The target is a bacterial protein annotated as a polysaccharide deacetylase with a DUF3473 domain. The site considered here is made of helices, strands and loops, and mixes aromatic and aliphatic side chains with charged ones.

Target sequence: MLNALSFDIEDWFQVENLKGAIAADSWDTCDLRVVNNTRKILDLLRRHQTRATFFILGWVAERCPDLVREIADAGHEIASHGYGHELVYTQTPEEFRRDLRRSKEILEGLTGMAVRGYRAPSFSVNPETPWALDVLVDEGFTYDSSVFPTSFHDRYGFSGSSLSPFRFDNGLVEVPLSTVRFGGKNIPAAGGGYFRLFPYPFFRYLAKRINGEGRALVFYLHPWELDPEQPRIPIRHDYRFRHYVNLCKTGRRLDRLLGDFRFGAMGELVARVGGKVAEA

The starting design is a 94-residue minibinder: DRDRSDRDALDREFLDLFVQMFRVFFRYFDGDDDDDDDDDDEERFRRLLRRFHRKVFAFLRRPDNGPLRAVDNPFDDLSPEERRRFDRFPRFWI

Here is the predicted structure of the unmutated complex.
């Protein structure tokens, strides 16, 4: 089965974990590591002859245009991660529209490729901002991958029956991040911190279970998750442990994952959707 | 039936250990109570994680590892506060 592989291209200083210590207006003084870390990913994908989707933060694209061109030239899908890592539910519809336009114009201008996909910073699309789905369609996006069905949600079809891609009333396709129902709960199996927390054999078991249920695995990581040498910031213990745990193991685990499963870009999943309408 | 019962017991052990890791994790991050214990909580969490890994390897060696039955679900033992924190736990790791 072909699974979907994606990377959210942001740097170590742009994450919610560190917002209490690093203000957005100081990012230009931070040690920029996203380029080298993303190139490690590109090398790994080339070795596995694998295509992926790259959800690229506009802030990064603007400052690292050569990286964006390298990703596109390698044949990967270019998608938007917004401009400035702004949470969708903290914005007005007009602010969100400007953020989307800015990121999309930068990415399309650098690559000449259409940007069709969106993934919100910190998965910040939720039922309290239903207008965000309409803004996405208005701005020319055809799919979203911001839903992580870790709990029961009524408004966007986040129930167990919505673990596969589906279509909203406005035509937008949702590609949820992968979970497995285990003991009556949805256990995350989509990468990120759980990929670092779980032993790889357990993650592989969850991924095999997803495929055995006839579902594609939708997997994500960030370049900084492959970087054990990133600066270590004095922050709250919970954020510190979450951010820094097992960074040294990510690269080898990703290499194993790409050997154990077949992956491609989001486009194939989106193309297959005859999806269920989400409720208003 | 013995094999199915053994699977159910092993799946329960996975969930029990996951809930224990979750409880230690949230005590570690509930810093309002005692911030002097931060290193001890991290070490406890890592010990629980190593035990979880051993259970994972035992589970994976079994010939049939079908889905857990929900009849005896340790998630149901969570307090209301733990449930609220547990519902945020998946998001916390992203």
């Amino acid at each position: 089965m072909l699974n979907a592989l994606s990377f959210d291209i942001e740097d170590w200083f742009q994450v919610e974990n560190l917002k209490g210590a690093i203000a957005a207006d100081s990012w230009d003084t931070c040690d920029l590591r996203v380029v080298n870390n993303t190139r490690k990913i590109l090398d790994l994908l080339r070795r596995h002859q694998t295509r992926a989707t790259f959800f690229i933060l506009g802030w990064v694209a603007e400052r690292c245009p050569d990286l964006v061109r390298e990703i596109a030239d390698a044949g990967h899908e270019i998608a938007s991660h917004g401009y400035g890592h702004e949470l969708v539910y903290t914005q007005t519809p007009e602010e969100f529209r400007r953020d989307l336009r800015r990121s999309k114009e930068i990415l399309e201008g650098l690559t000449g490729m259409a940007v069709r996909g969106y993934r919100a910073p910190s998965f910040s699309v939720n039922p309290e901002t239903p207008w965000a789905l309409d803004v996405l369609v208005d701005e020319g996006f055809t799919y979203d991958s911001s839903v992580f069905p870790t709990s029961f949600h009524d408004r966007y079809g986040f129930s167990g029956s919505s673990l596969s891609p589906f279509r909203f009333d406005n035509g937008l396709v949702e590609v949820p991040l992968s979970t497995v129902r285990f003991g009556g709960k949805n256990i995350p199996a989509a990468g990120g911190g759980y990929f670092r927390l779980f032993p790889y054999p357990f993650f592989r078991y969850l991924a095999k279970r997803i495929n055995g249920e006839g579902r594609a695995l939708v997997f994500y990581l960030h370049p900084w998750e492959l970087d054990p040498e990133q600066p270590r910031i004095p922050i709250r213990h919970d954020y510190r442990f979450r951010h820094y745990v097992n960074l040294c193991k990510t690269g080898r685990r990703l290499d194993r994952l790409l050997g154990d499963f077949r992956f491609g870009a989001m486009g194939e999943l989106v193309a297959r959707v005859g999806g269920k309408v989400a409720e208003a | 039936d013995r094999d199915r019962s053994d699977r159910d017991a092993l799946d329960r052990e996975f969930l029990d250990l996951f809930v224990q890791m979750f409880r230690v994790f949230f005590r570690y991050f509930d810093g309002d109570d005692d911030d002097d214990d931060d290193d001890d909580d991290e070490e406890r969490f890592r010990r629980l994680l190593r035990r979880f890994h051993r259970k994972v390897f035992a589970f994976l060696r079994r010939p049939d590892n079908g889905p857990l039955r929900a009849v005896d679900n340790p998630f149901d033992d969570l307090s209301p506060e733990e449930r609220r924190r547990f519902d945020r736990f998946p998001r916390f790791w992203i």

All structures and outcomes here are computed, with each predicted complex judged at its interface, and none is measured. The starting design cannot be placed on the target with confidence. It serves as the first template, meaning the best design so far, from which each mutant is made and against which it is compared. Mutations always refer to the binder.

The sequence containing E42W is predicted to bind the target more tightly. With glutamate at this position in helix 2 there is no reliable pose to inspect, whereas the tryptophan rests against target F241. A broad aromatic ring can bury nonpolar surface that a carboxylate cannot, and this plausibly gives the binder an anchor. The mutant becomes the template.

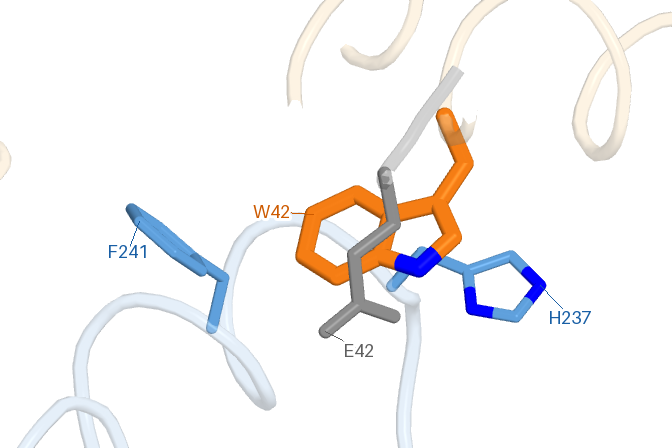
E42W near target H237 and F241, with the old side chain in gray, the new one in orange and target residues in blue. Here and below, any dashes link polar atoms that lie close in one sampled model; a bond that most other predictions lack is treated as absent in the text.

The F75Y+P90I variant probably binds better, going by the prediction. Loop position 75 lies against target K185 with either ring. In helix 3, P90 contacts target T150 and P188, while I90 contacts I187 and P188 and forms a backbone hydrogen bond to Y194. The pose also shifts: binder F14 reaches target F182, D38 forms a salt bridge with target R240, and R91 hydrogen bonds to the backbone of target F148. Binder Y28 leaves target H237 and D238, and W93 no longer packs against target G193. Replacing proline frees the backbone and adds a branched hydrophobic group, which may help, though the mutations cannot be credited separately. Both are kept.

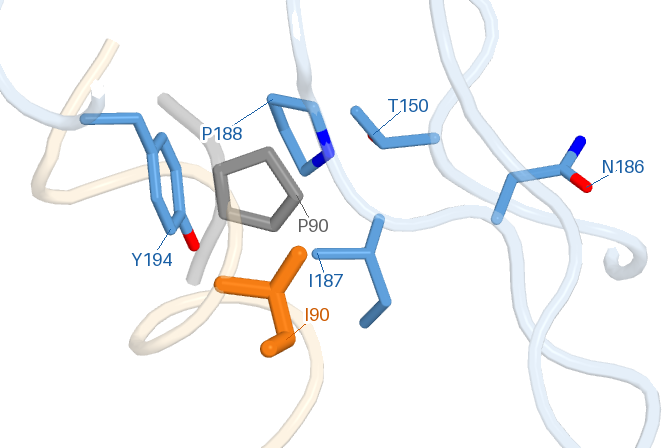
P90I with target T150, N186, I187, P188 and Y194.

L15I+F57M leaves the binder's predicted hold on the target about as it was. In helix 1, position 15 trades target G183 for F182 and stays against K185. In helix 2, methionine keeps the contact that F57 makes with target P201 but loses P199. Both replacements are hydrophobic, which may be why the pair is tolerated. The template is unchanged.

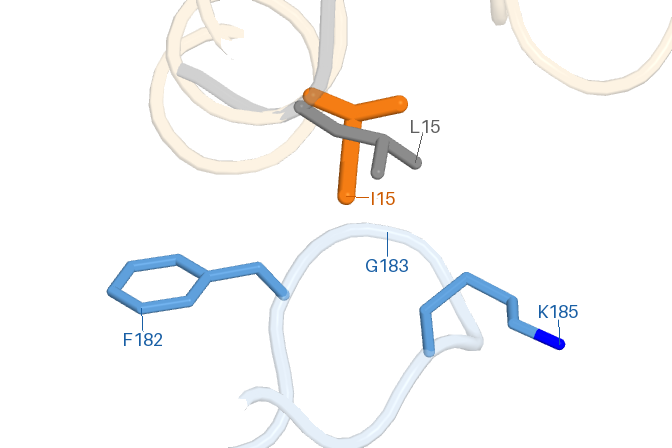
L15I with target F182, G183 and K185.

Under M21F+Y75F, predicted affinity goes down. M21, in helix 1, has no consistent partner, while F21 meets target L197. Position 75 loses its hydroxyl but remains on target K185. The pose moves, bringing binder R91 close to target R155, a like charge, and breaking its hydrogen bond to target T150. Binder W93 loses its backbone hydrogen bond with target G193, although it now packs there, and L49 leaves target L197. These changes may outweigh the new ring contact. The pair is dropped.

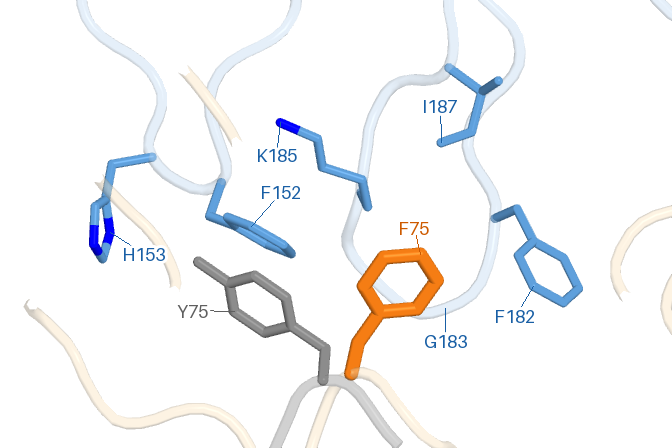
Y75F with target F152, H153, F182, G183, K185 and I187.

Once R46E is introduced, the design is predicted to be a tighter binder. The arginine in helix 2 has no stable contact with the target, and the glutamate only grazes target F241, so contacts do not explain the gain. The charge reversal might suit a region carrying target R240 and R242, but no salt bridge from E46 appears. R46E joins the template.

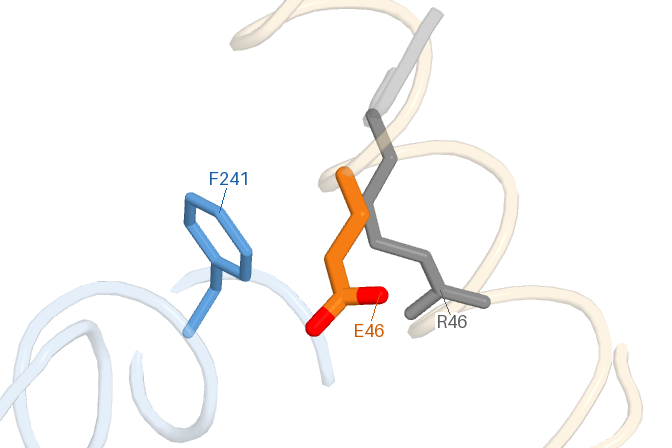
R46E with target F241.

The sequence containing L60M+F89L is predicted to bind far more loosely. In the template, L60 in helix 2 sits against target P201, F202 and Y205, and F89 in helix 3 just brushes target Y194. The mutant has no trustworthy pose. The more extensive contacts of L60 make it the natural suspect, since flexible methionine may fill that spot less well, but F89 could also support the binder's own fold. Neither mutation is kept.

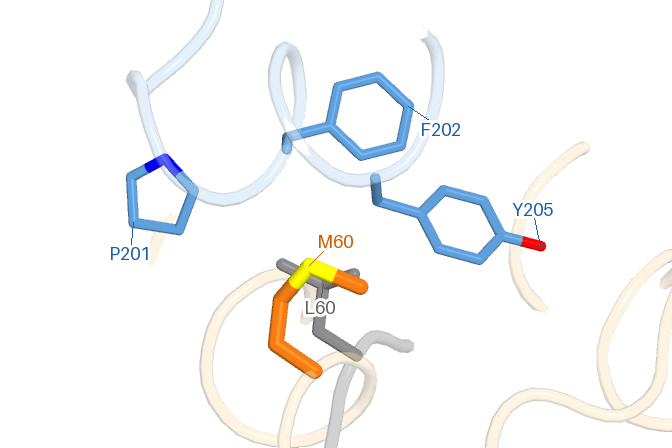
L60M with target P201, F202 and Y205.

The M21F+D41R variant is expected to bind better. In this template M21 already touches target L197, and F21 does the same. In helix 2, both D41 and R41 lie against target H237. Nearby, binder F25 gains target F241, while F18 loses target F198. Arginine offers a longer surface for packing and removes a negative charge from the vicinity of target D238, either of which could help. M21F has now appeared in both a loss and a gain, so its own effect is unresolved. Both mutations enter the template.

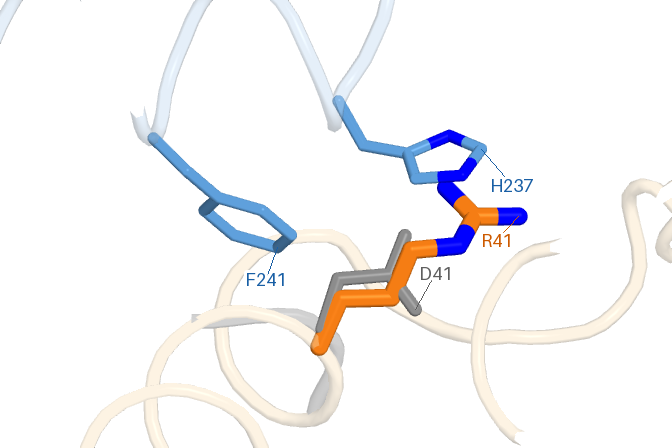
D41R with target H237 and F241.

R7Q+W93D leaves the modelled grip far looser than the template's. R7, in helix 1, sits near the like-charged target R209, and glutamine removes that pairing while only skimming Y205 and R209. W93, in helix 3, packs against target Y194, L197, F241 and R242, and its backbone hydrogen bonds to those of G193 and Y194. Aspartate makes only faint contact with target S122 and R242. The pose shifts, and binder R91 loses its hydrogen bonds to target F148 and T150. Putting a small charged group in place of a well-embedded ring is the likely cause. The template stays.

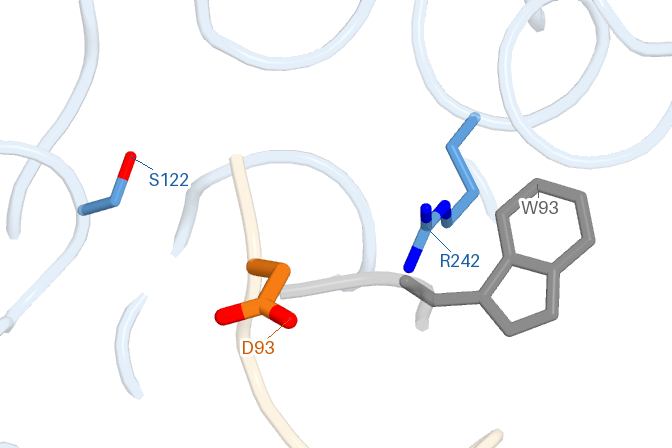
W93D with target S122 and R242, the old binder laid onto the new pose.

Under W93R, predicted affinity falls steeply. The arginine lies against target F123 and F148, giving up the packing and backbone hydrogen bonds of the tryptophan. The pose again moves, and binder H53 loses its hydrogen bond to the backbone of target L197. This single mutation shows that replacing W93 is enough for a large computed loss. Since neither charge fares well here, the site appears to need the large, mostly nonpolar ring, and W93 is retained.

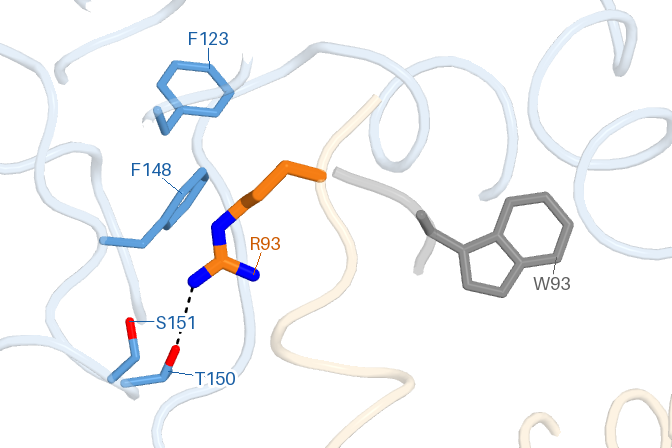
W93R with target F123, F148, T150 and S151, the old binder laid onto the new pose.

Once F57L+L60K is introduced, the design becomes a much weaker binder in the prediction. In the template, F57 covers target P199 and P201, beside L60 on P201, F202 and Y205. The mutant cannot be placed with confidence. Lysine would bring a charge onto this nonpolar patch, and both mutants that replace L60 lose their pose. That points to L60, although it is never changed alone. The pair is discarded.

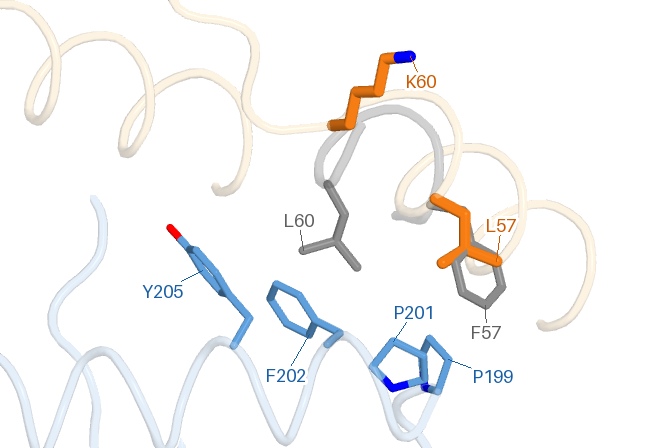
L60K and F57L with target P199, P201, F202 and Y205, the variant laid onto the earlier design's pose.

The sequence containing R91K is predicted to bind with roughly unchanged tightness. R91, in helix 3, packs against target T150 and hydrogen bonds to it and to the backbone of F148. Lysine keeps the charge but only grazes T150, while binder F25 picks up target D238. The arginine's hydrogen bonds therefore seem dispensable, which cautions against blaming earlier losses on them. The template keeps R91.

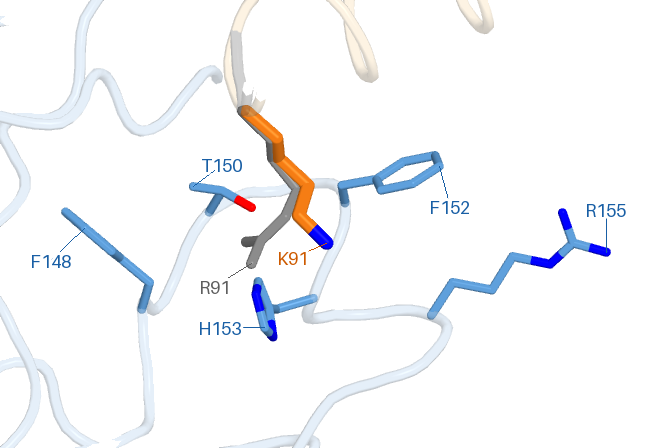
R91K with target F148, T150, F152, H153 and R155.

The L49M+D87E variant is expected to bind far worse. L49, in helix 2, lightly touches target L197, V245 and N246, whereas methionine packs against L197 alone. In helix 3, both D87 and E87 form a salt bridge with target K185. These modest differences do not account for so large a drop, and neither mutation is carried forward.

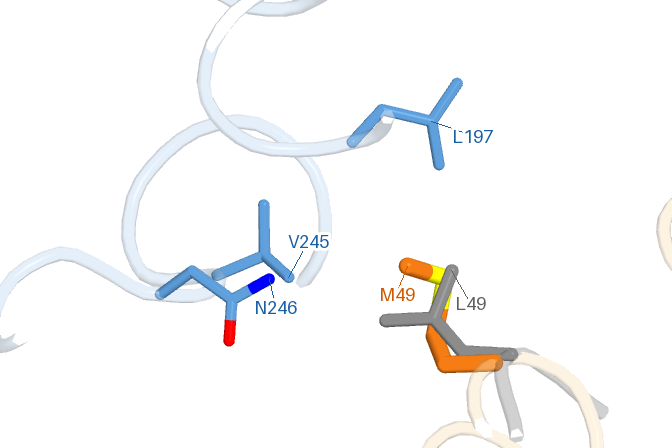
L49M with target L197, V245 and N246.

F29R+F59W leaves the predicted hold on the target tighter. F29, in helix 1, lies on target H237 and F241. The arginine instead packs against target D238 and forms a salt bridge with it, despite the like-charged R236 nearby. In helix 2, W59 keeps the contacts of F59 with target F202 and Y205 and extends to F182. Binder F25 also gains target D238. The charge pairing and the wider ring are both plausible contributors, and the mutant becomes the template.

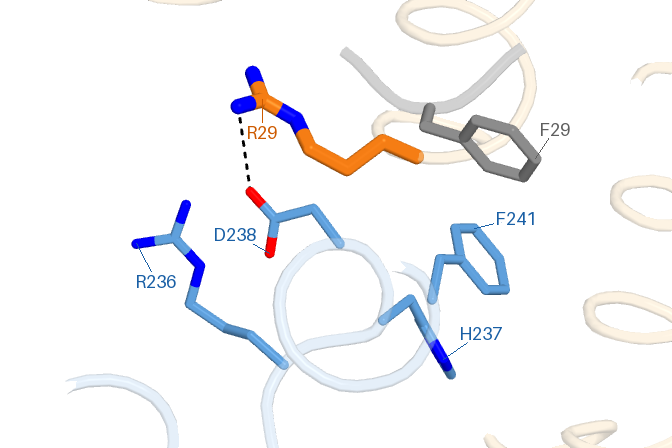
F29R with target R236, H237, D238 and F241.

Under F57W, predicted affinity holds about steady. The tryptophan stays on target P201 but loses the contact that phenylalanine makes with P199, as methionine did. Extra ring area seems to buy nothing here, and F57 remains.

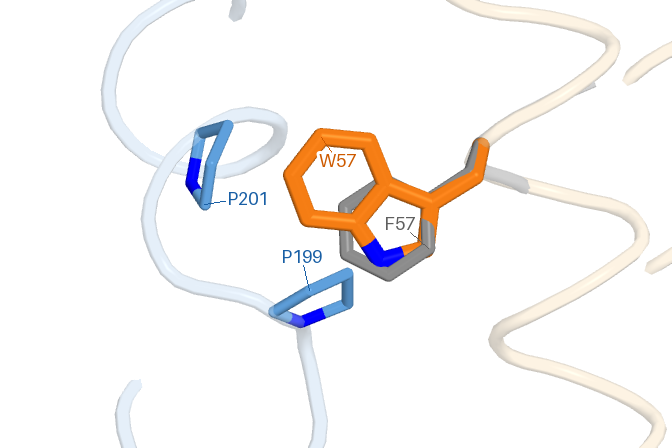
F57W with target P199 and P201.

The best design overall is thus the one carrying M21F+F29R+D41R+E42W+R46E+F59W+F75Y+P90I. It has a confident modelled interface and is predicted to bind far better than the start.

Final sequence: DRDRSDRDALDREFLDLFVQFFRVFFRYRDGDDDDDDDDDRWERFERLLRRFHRKVFAWLRRPDNGPLRAVDNPYDDLSPEERRRFDRFIRFWI

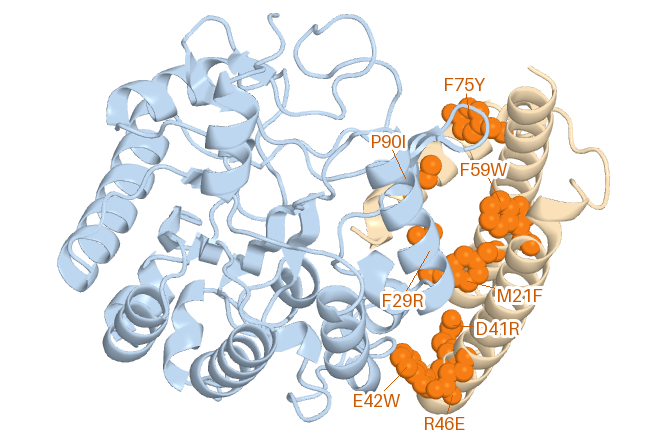
The whole final complex, with the target in pale blue, the binder in pale orange and side chains that differ from the start as orange spheres.

For this target, the predictions favor broad hydrophobic coverage with a few well-placed charges. The clearest preferences are tryptophan at binder position 93, against target Y194, L197, F241 and R242, and tryptophan at 42, against target R240, F241 and Y244. Target P201, F202 and Y205 appear best served by leucine at binder position 60, with a large aromatic at 59 and some freedom among hydrophobic residues at 57. Binder F14, F18, F21, F25 and I90 extend the nonpolar surface, though their individual worth is untested.

Among the charges, the favored design pairs binder R29 with target D238, D11 with target R209 and D87 with target K185. It also has arginine at 41 and glutamate at 46, while 91 accepts either arginine or lysine. The predictions argue against a charged residue at 93 and, less directly, against replacing L60. They also warn against assuming that conservative changes are safe, since L49M+D87E preserves the chemistry of both positions and still brings a large computed loss.